# Shaping a nanobody against a helix-turn-helix protein

The surface this nanobody covers is formed by several helices and adjoining loops, where nonpolar side chains lie among charged ones. It belongs to a DNA-binding helix-turn-helix protein. All structures and binding effects here are computed, not measured, and may be mistaken.

Target: MPSDAMLAAVSVPTGGREFYTPAALAAELDMSVDALKVLRSRGGGPPFVRVGRRVVYPVVGVRIWALQHMIRGGASVGA

Starting nanobody: DVQLQESGGGSVQAGGSLTLSCTASGLTSPGNLTGWYRQAPGKERELIATITSRGLAMYKDSVQGRFIITRDNTGDNTKSTVTLQMNRLKPEDTAVYYCNTVDVITGRETWGQGTRVTVSS

Folding the sequences together gives this model.
């Protein structure tokens, strides 16, 4: 079964901001811009989109990623 | 070393409200993401809400609109508190509630001991 639970219907308000810049997202996660860049290269970080030479992170994608990351990081995975 | 301490659990009638708190002691790296999980008897532990270091909140659909996760990062205090306001409680919200933090770079996680919430009809 595809894990519907991983994508459990997340209601995401679209109040205002639709994208983070790398600097804004790094601040939101309390990390350096360089650390966020490493995550882009390594994988496992928030989803991003390239628009020309710039990178932006969709707010909806960041929220989904955060929930998925917590689910994967949880110590107790039920059978 | 970081320790998480949950508080605020208890018994309430359906329709009532409770506020849970999760406080990190020592203030040594509380992690980038903080989540509330719950585990009802005989069920798997489930993530219900997540908040980032700066307060971006996300919710599982079953609690969206009823639960509010917030973070107090005001001032230069040496403690960080994440709060889960639970409104319009239902008997199916009965569970042990846990908070957890994760550092997304290292993968390090810290769990609280849990606080019991009982909602009677």

Numbering runs sequentially along each chain, without an antibody scheme. Every mutation is in the binder, whose recognition loops are CDR1, CDR2 and CDR3. Each mutant is built from and compared with the reference, the best design so far.

## S53G

Problem: What comes of removing a small polar side chain from CDR2?

Solution: Predicted binding is unchanged, and the reference stays. Neither design settles into a reliable position on the target, so there are no contacts to compare.

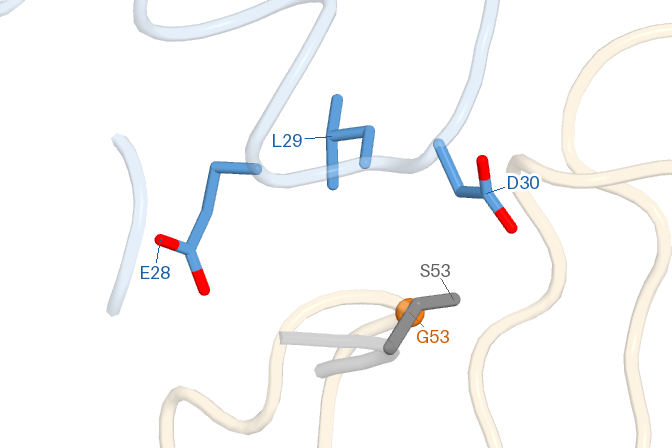
S53G near target Glu28, Leu29 and Asp30, with the old side chain gray, the new one orange and target residues blue. Each close-up shows one of several predicted models, with close polar atoms joined by dashes; a bond that most other predictions lack is treated as absent in the text.

## V104F

Problem: How does an aromatic ring fare in place of a CDR3 valine?

Solution: The mutant ranks worse and is dropped. Its placement remains uncertain, so contacts cannot explain the decline.

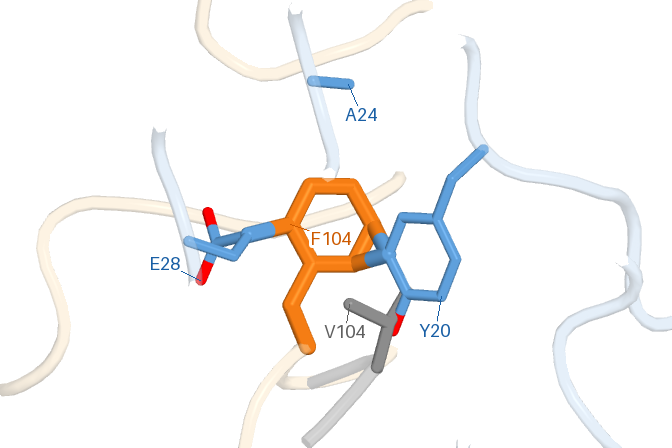
V104F near target Tyr20, Ala24 and Glu28, with the old binder laid onto the new pose.

## S53A

Problem: What if binder Ser53 loses only its hydroxyl?

Solution: Predicted binding is improved, and S53A is kept. A credible pose emerges, with Ala53 resting against target Asp30 and forming a backbone-to-backbone hydrogen bond with target Glu28. Its methyl may offer a small contact that glycine lacks, without serine's polarity.

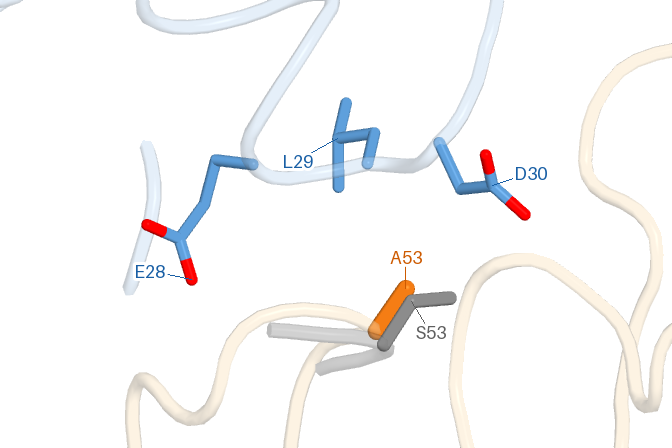
S53A beside target Glu28, Leu29 and Asp30.

## R54G and G107N

Problem: What happens when CDR2 gives up an arginine and CDR3 gains an amide?

Solution: The pair is predicted to boost binding, and both are kept. Gly54 loses arginine's packing against target Ala27 and Glu28 but retains the backbone bond to Glu28. Asn107 hydrogen-bonds to target His69, where glycine had no steady partner. The backbone of binder Ala57 also gains a bond to target Arg63. Either mutation could be responsible.

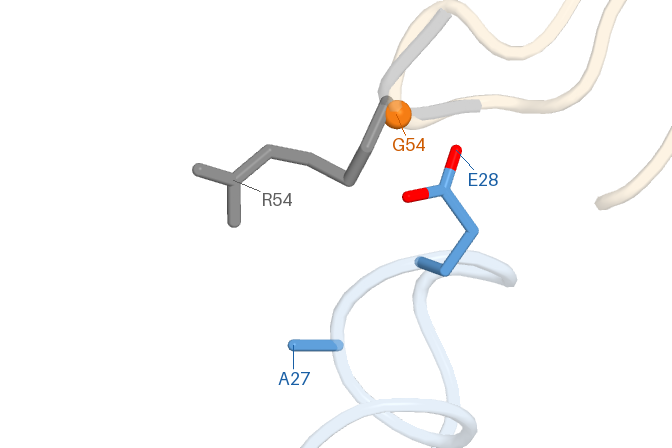
R54G beside target Ala27 and Glu28.

## T52F

Problem: How does phenylalanine compare with threonine here in CDR2?

Solution: This mutant is a poorer predicted binder and is set aside. Phe52 still meets target Glu28 and Leu29 and reaches Val62 and Ala66, but cannot make threonine's hydrogen bond to Glu28. Contacts with target Arg63, Trp65 and Ile71 vanish elsewhere, and the losses may outweigh the new packing in this background.

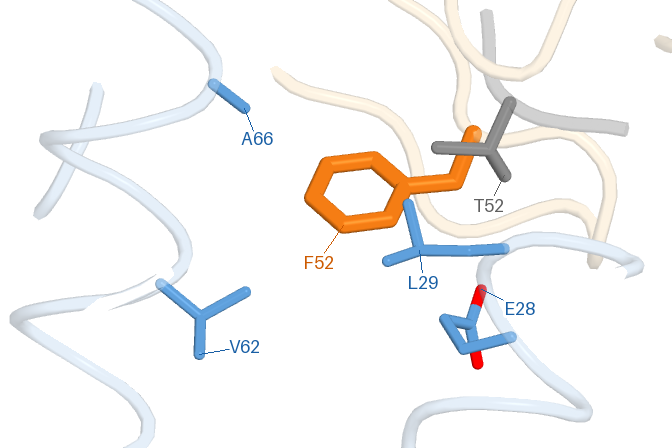
T52F among target Glu28, Leu29, Val62 and Ala66.

## L33I, V102I and N107H

Problem: What do two isoleucines and a histidine do across CDR1 and CDR3?

Solution: Predicted binding is sharply reduced, so none is kept. Ile33 retains leucine's partners and Ile102 adds target His69, but His107 only grazes His69, losing asparagine's hydrogen bond. CDR2 also loses backbone bonds to target Glu28 and Arg63. No single mutation can be blamed.

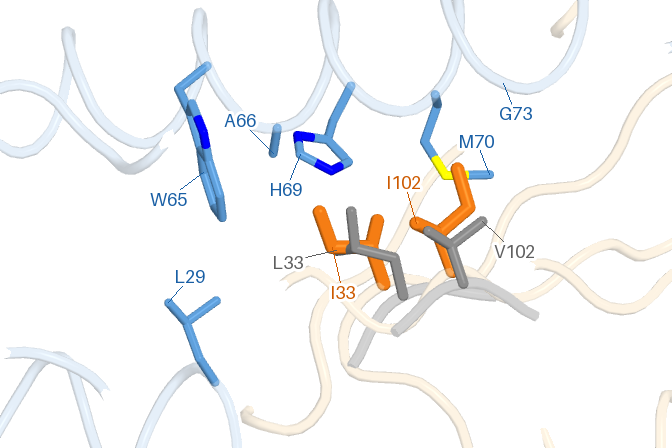
L33I and V102I near target Leu29, Trp65, Ala66, His69, Met70 and Gly73.

## T34Y, L56Q and I105W

Problem: What follows from one substitution in each loop, two of them aromatic?

Solution: The mutant ranks far worse and is discarded. No dependable pose remains. In the reference, Thr34 brushes target Met70, Leu56 lies against Arg63, and Ile105 fits against Ala35 and Leu39. Tryptophan may be too large for that last site, but it is not tested alone.

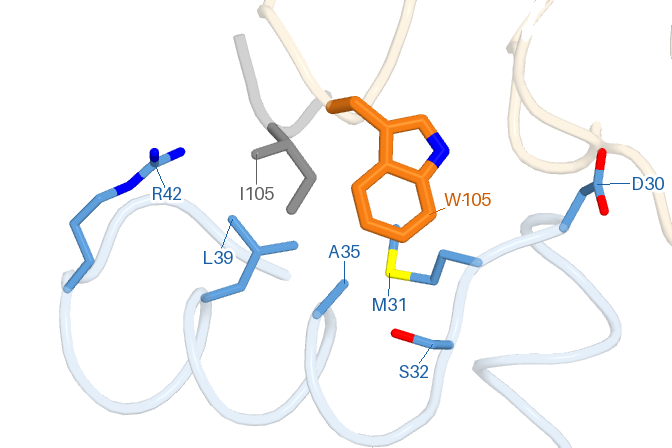
I105W near target Asp30, Met31, Ser32, Ala35, Leu39 and Arg42, with the mutant laid onto the earlier pose.

## A53S, G54K and E109N

Problem: What if serine returns to CDR2 beside a lysine, while CDR3 loses a charge?

Solution: These mutations are predicted to diminish binding, and the reference stands. Lys54 adds packing against target Ala27 and Glu28, but Ser53 has only a faint touch on target Asp30, and Asn109 lacks glutamate's hydrogen bond to target Ser76. The earlier preference for alanine makes serine a plausible contributor.

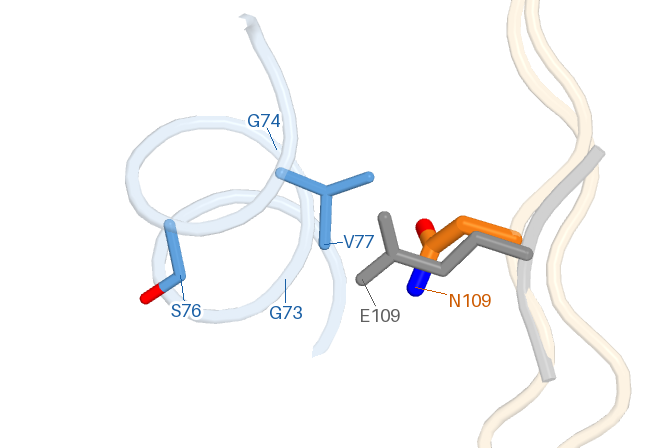
E109N near target Gly73, Gly74, Ser76 and Val77.

## V102Y

Problem: How does tyrosine serve at binder position 102 in CDR3?

Solution: It ranks worse and is not kept. Tyr102 retains valine's contact with target Met70 and adds a hydrogen bond to His69. However, binder Leu33 loses target Trp65, and binder Thr50 shifts from Met70 to Leu67, suggesting that the ring disturbs neighboring packing.

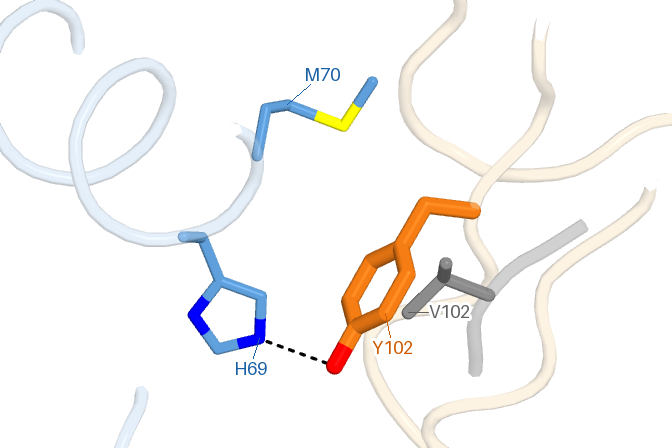
V102Y beside target His69 and Met70.

## P30R

Problem: What is the effect of replacing a CDR1 proline with arginine?

Solution: The mutant is a better predicted binder and becomes the reference. Proline had no consistent target contact, whereas binder Arg30 forms a salt bridge with target Asp30. Pairing opposite charges is the likely benefit.

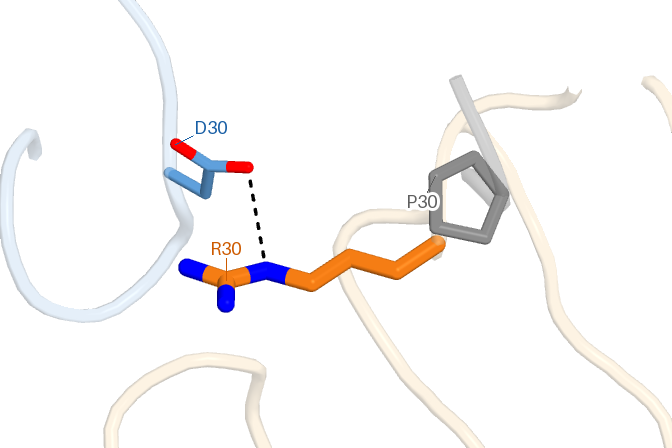
P30R beside target Asp30.

## N32I

Problem: What happens when a CDR1 amide becomes a hydrocarbon of similar size?

Solution: Predicted binding is greatly reduced, and Asn32 stays. Asparagine both touches target Leu29 and hydrogen-bonds to its backbone. Isoleucine's side chain cannot make that bond, and the pose becomes unreliable, suggesting that Asn32 is an anchor.

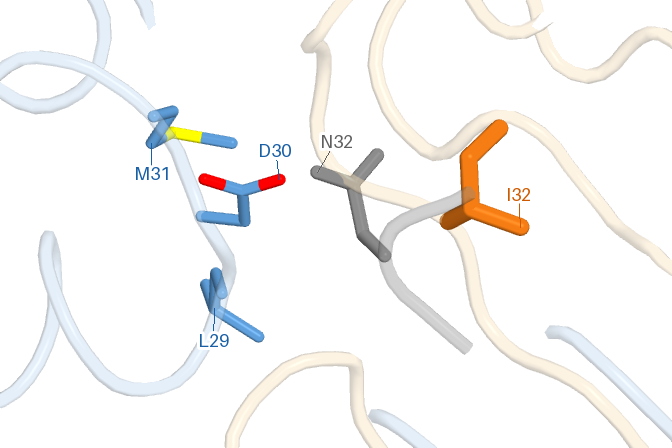
N32I near target Leu29, Asp30 and Met31.

## T52F, I105L and E109N

Problem: How do two previously tried mutations behave alongside a CDR3 leucine?

Solution: The combination ranks better, and all three are carried forward. Phe52 again trades a hydrogen bond for contact with target Val62 and Ala66. Leu105 adds target Met31 to Ala35 and Leu39, preserving the backbone bond to Arg42. Position 109 is marginal both before and after. Since T52F alone ranked worse earlier, its companions or the newer Arg30 background may make the difference.

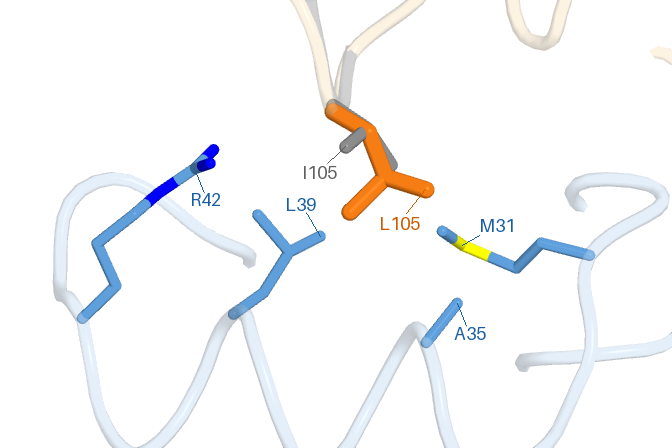
I105L among target Met31, Ala35, Leu39 and Arg42.

## L33I, L56F and V104F

Problem: What does an isoleucine plus two phenylalanines bring?

Solution: Predicted binding is about the same, and the reference holds. Ile33 keeps leucine's partners, Phe56 adds target Val12, and Phe104 exchanges target Met31 for Leu29, His69 and a backbone bond to Arg42. Meanwhile binder Leu105 loses Met31 and Leu39, so gains and losses may cancel.

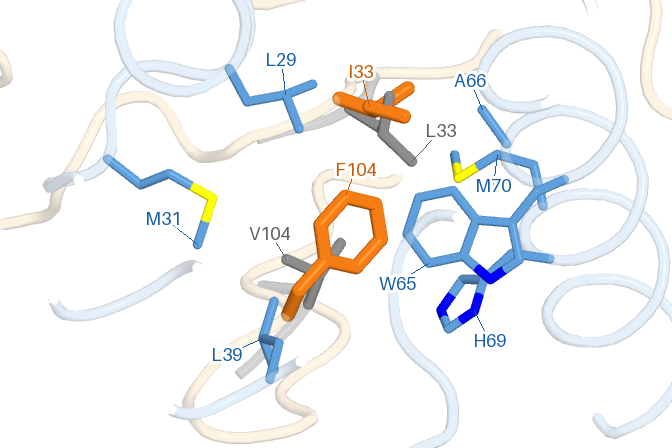
V104F and L33I near target Leu29, Met31, Leu39, Trp65, Ala66, His69 and Met70.

## V102L

Problem: What does one extra carbon do at binder position 102?

Solution: The mutant ranks level with the reference, so valine stays. Leu102 touches target His69 as well as Met70, with no evident benefit. The site seems to tolerate modest aliphatic growth better than a tyrosine ring.

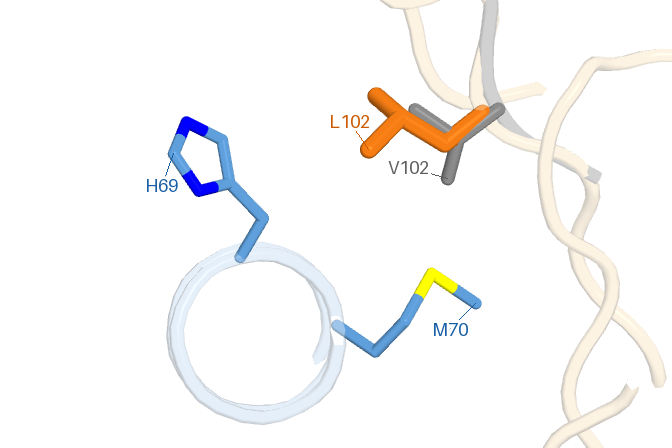
V102L beside target His69 and Met70.

## L56G

Problem: What if binder Leu56 in CDR2 loses its side chain?

Solution: Predicted binding is unchanged, and leucine is retained. Gly56 gives up contact with target Arg63 but keeps the backbone hydrogen bond to Glu28. The side chain appears dispensable.

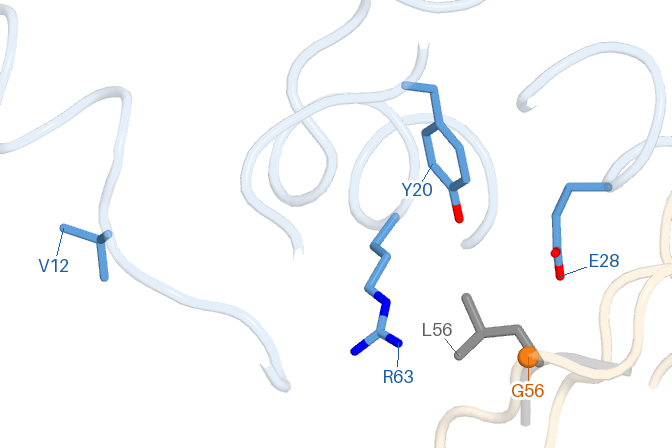
L56G near target Val12, Tyr20, Glu28 and Arg63.

## L33F, G35A and N107K

Problem: How do two larger CDR1 residues and a CDR3 lysine fare together?

Solution: The mutant is a far poorer predicted binder and is dropped. Phe33 leaves target Leu29 for Trp65 and His69, while Ala35 of the binder presses closer to target Met70. Lys107, replacing an asparagine that now only skims His69, brings positive charge near target Arg42. Repulsion and crowding are both plausible, and neither is isolated.

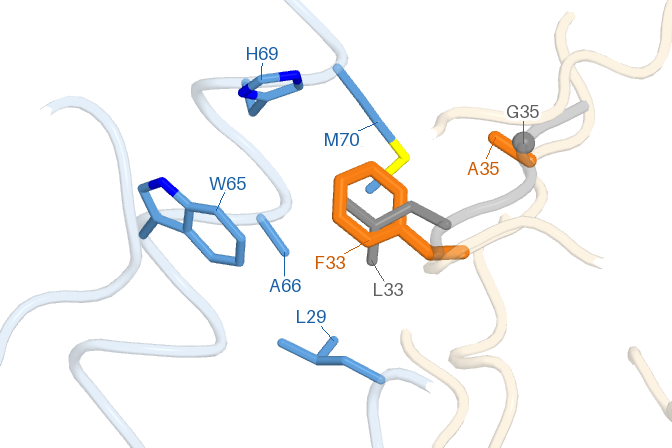
L33F and G35A near target Leu29, Trp65, Ala66, His69 and Met70.

## L56P

Problem: What does proline do at binder position 56?

Solution: Predicted binding is reduced, and the reference stands. Pro56 touches target Glu28 but loses the backbone bond to it, along with the Arg63 contact. Binder Ala53 also slips off target Leu29. Because glycine is tolerated, the likely cause is proline's missing backbone NH or its rigidity.

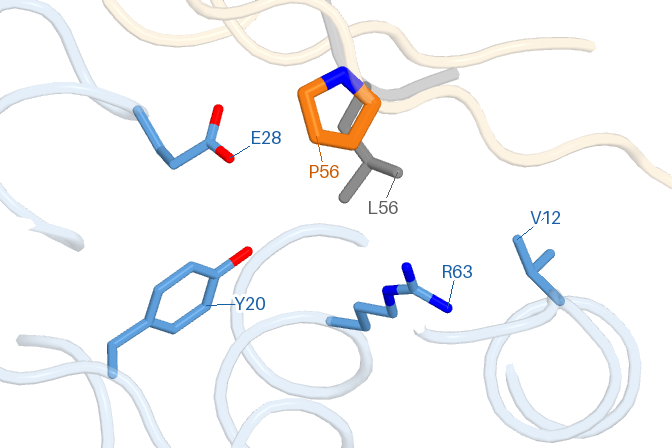
L56P near target Val12, Tyr20, Glu28 and Arg63.

## What this target wants from a binder

The best design carries P30R, T52F, S53A, R54G, I105L, G107N and E109N. It ranks far better than the start, with moderate confidence in its predicted interface.

Final nanobody: DVQLQESGGGSVQAGGSLTLSCTASGLTSRGNLTGWYRQAPGKERELIATIFAGGLAMYKDSVQGRFIITRDNTGDNTKSTVTLQMNRLKPEDTAVYYCNTVDVLTNRNTWGQGTRVTVSS

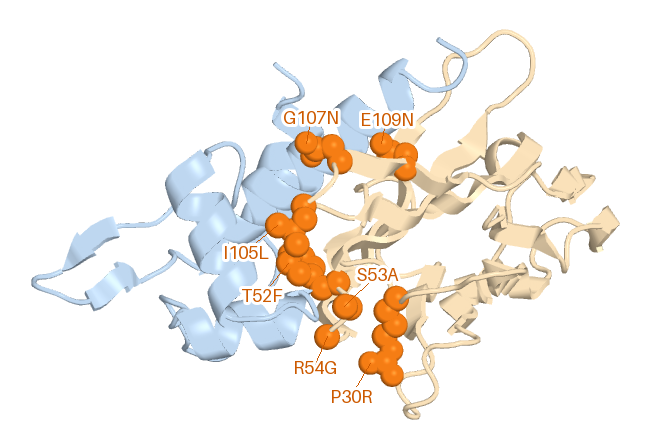
The final complex, with the target pale blue, the binder pale orange and side chains that differ from the start as orange spheres.

The predictions favor polar anchoring along target residues 28 to 30. Binder Arg30 supplies a positive charge for Asp30, Asn32 offers an amide to the Leu29 backbone, and the backbones of positions 53, 54 and 56 bond to Glu28. Alanine suits position 53, while 56 seems to need its backbone more than its side chain.

Nearby, they favor nonpolar packing of moderate size: binder Leu33 and Val102 against target Met70, Val104 against Met31 and Trp65, and Leu105 against Met31, Ala35 and Leu39. Binder Phe52 reaches target Val62 and Ala66, but is favored only in combination. Framework Tyr37, Arg45, Leu47 and Trp111 cover the target from Met70 to Val77, though no mutant tests them.

The predictions argue against isoleucine at binder position 32, proline at 56 and tyrosine at 102. Less certainly, since the evidence comes from combined mutations, they discourage large aromatics at 33, 34 and 105, and a positive charge at 107 near target Arg42.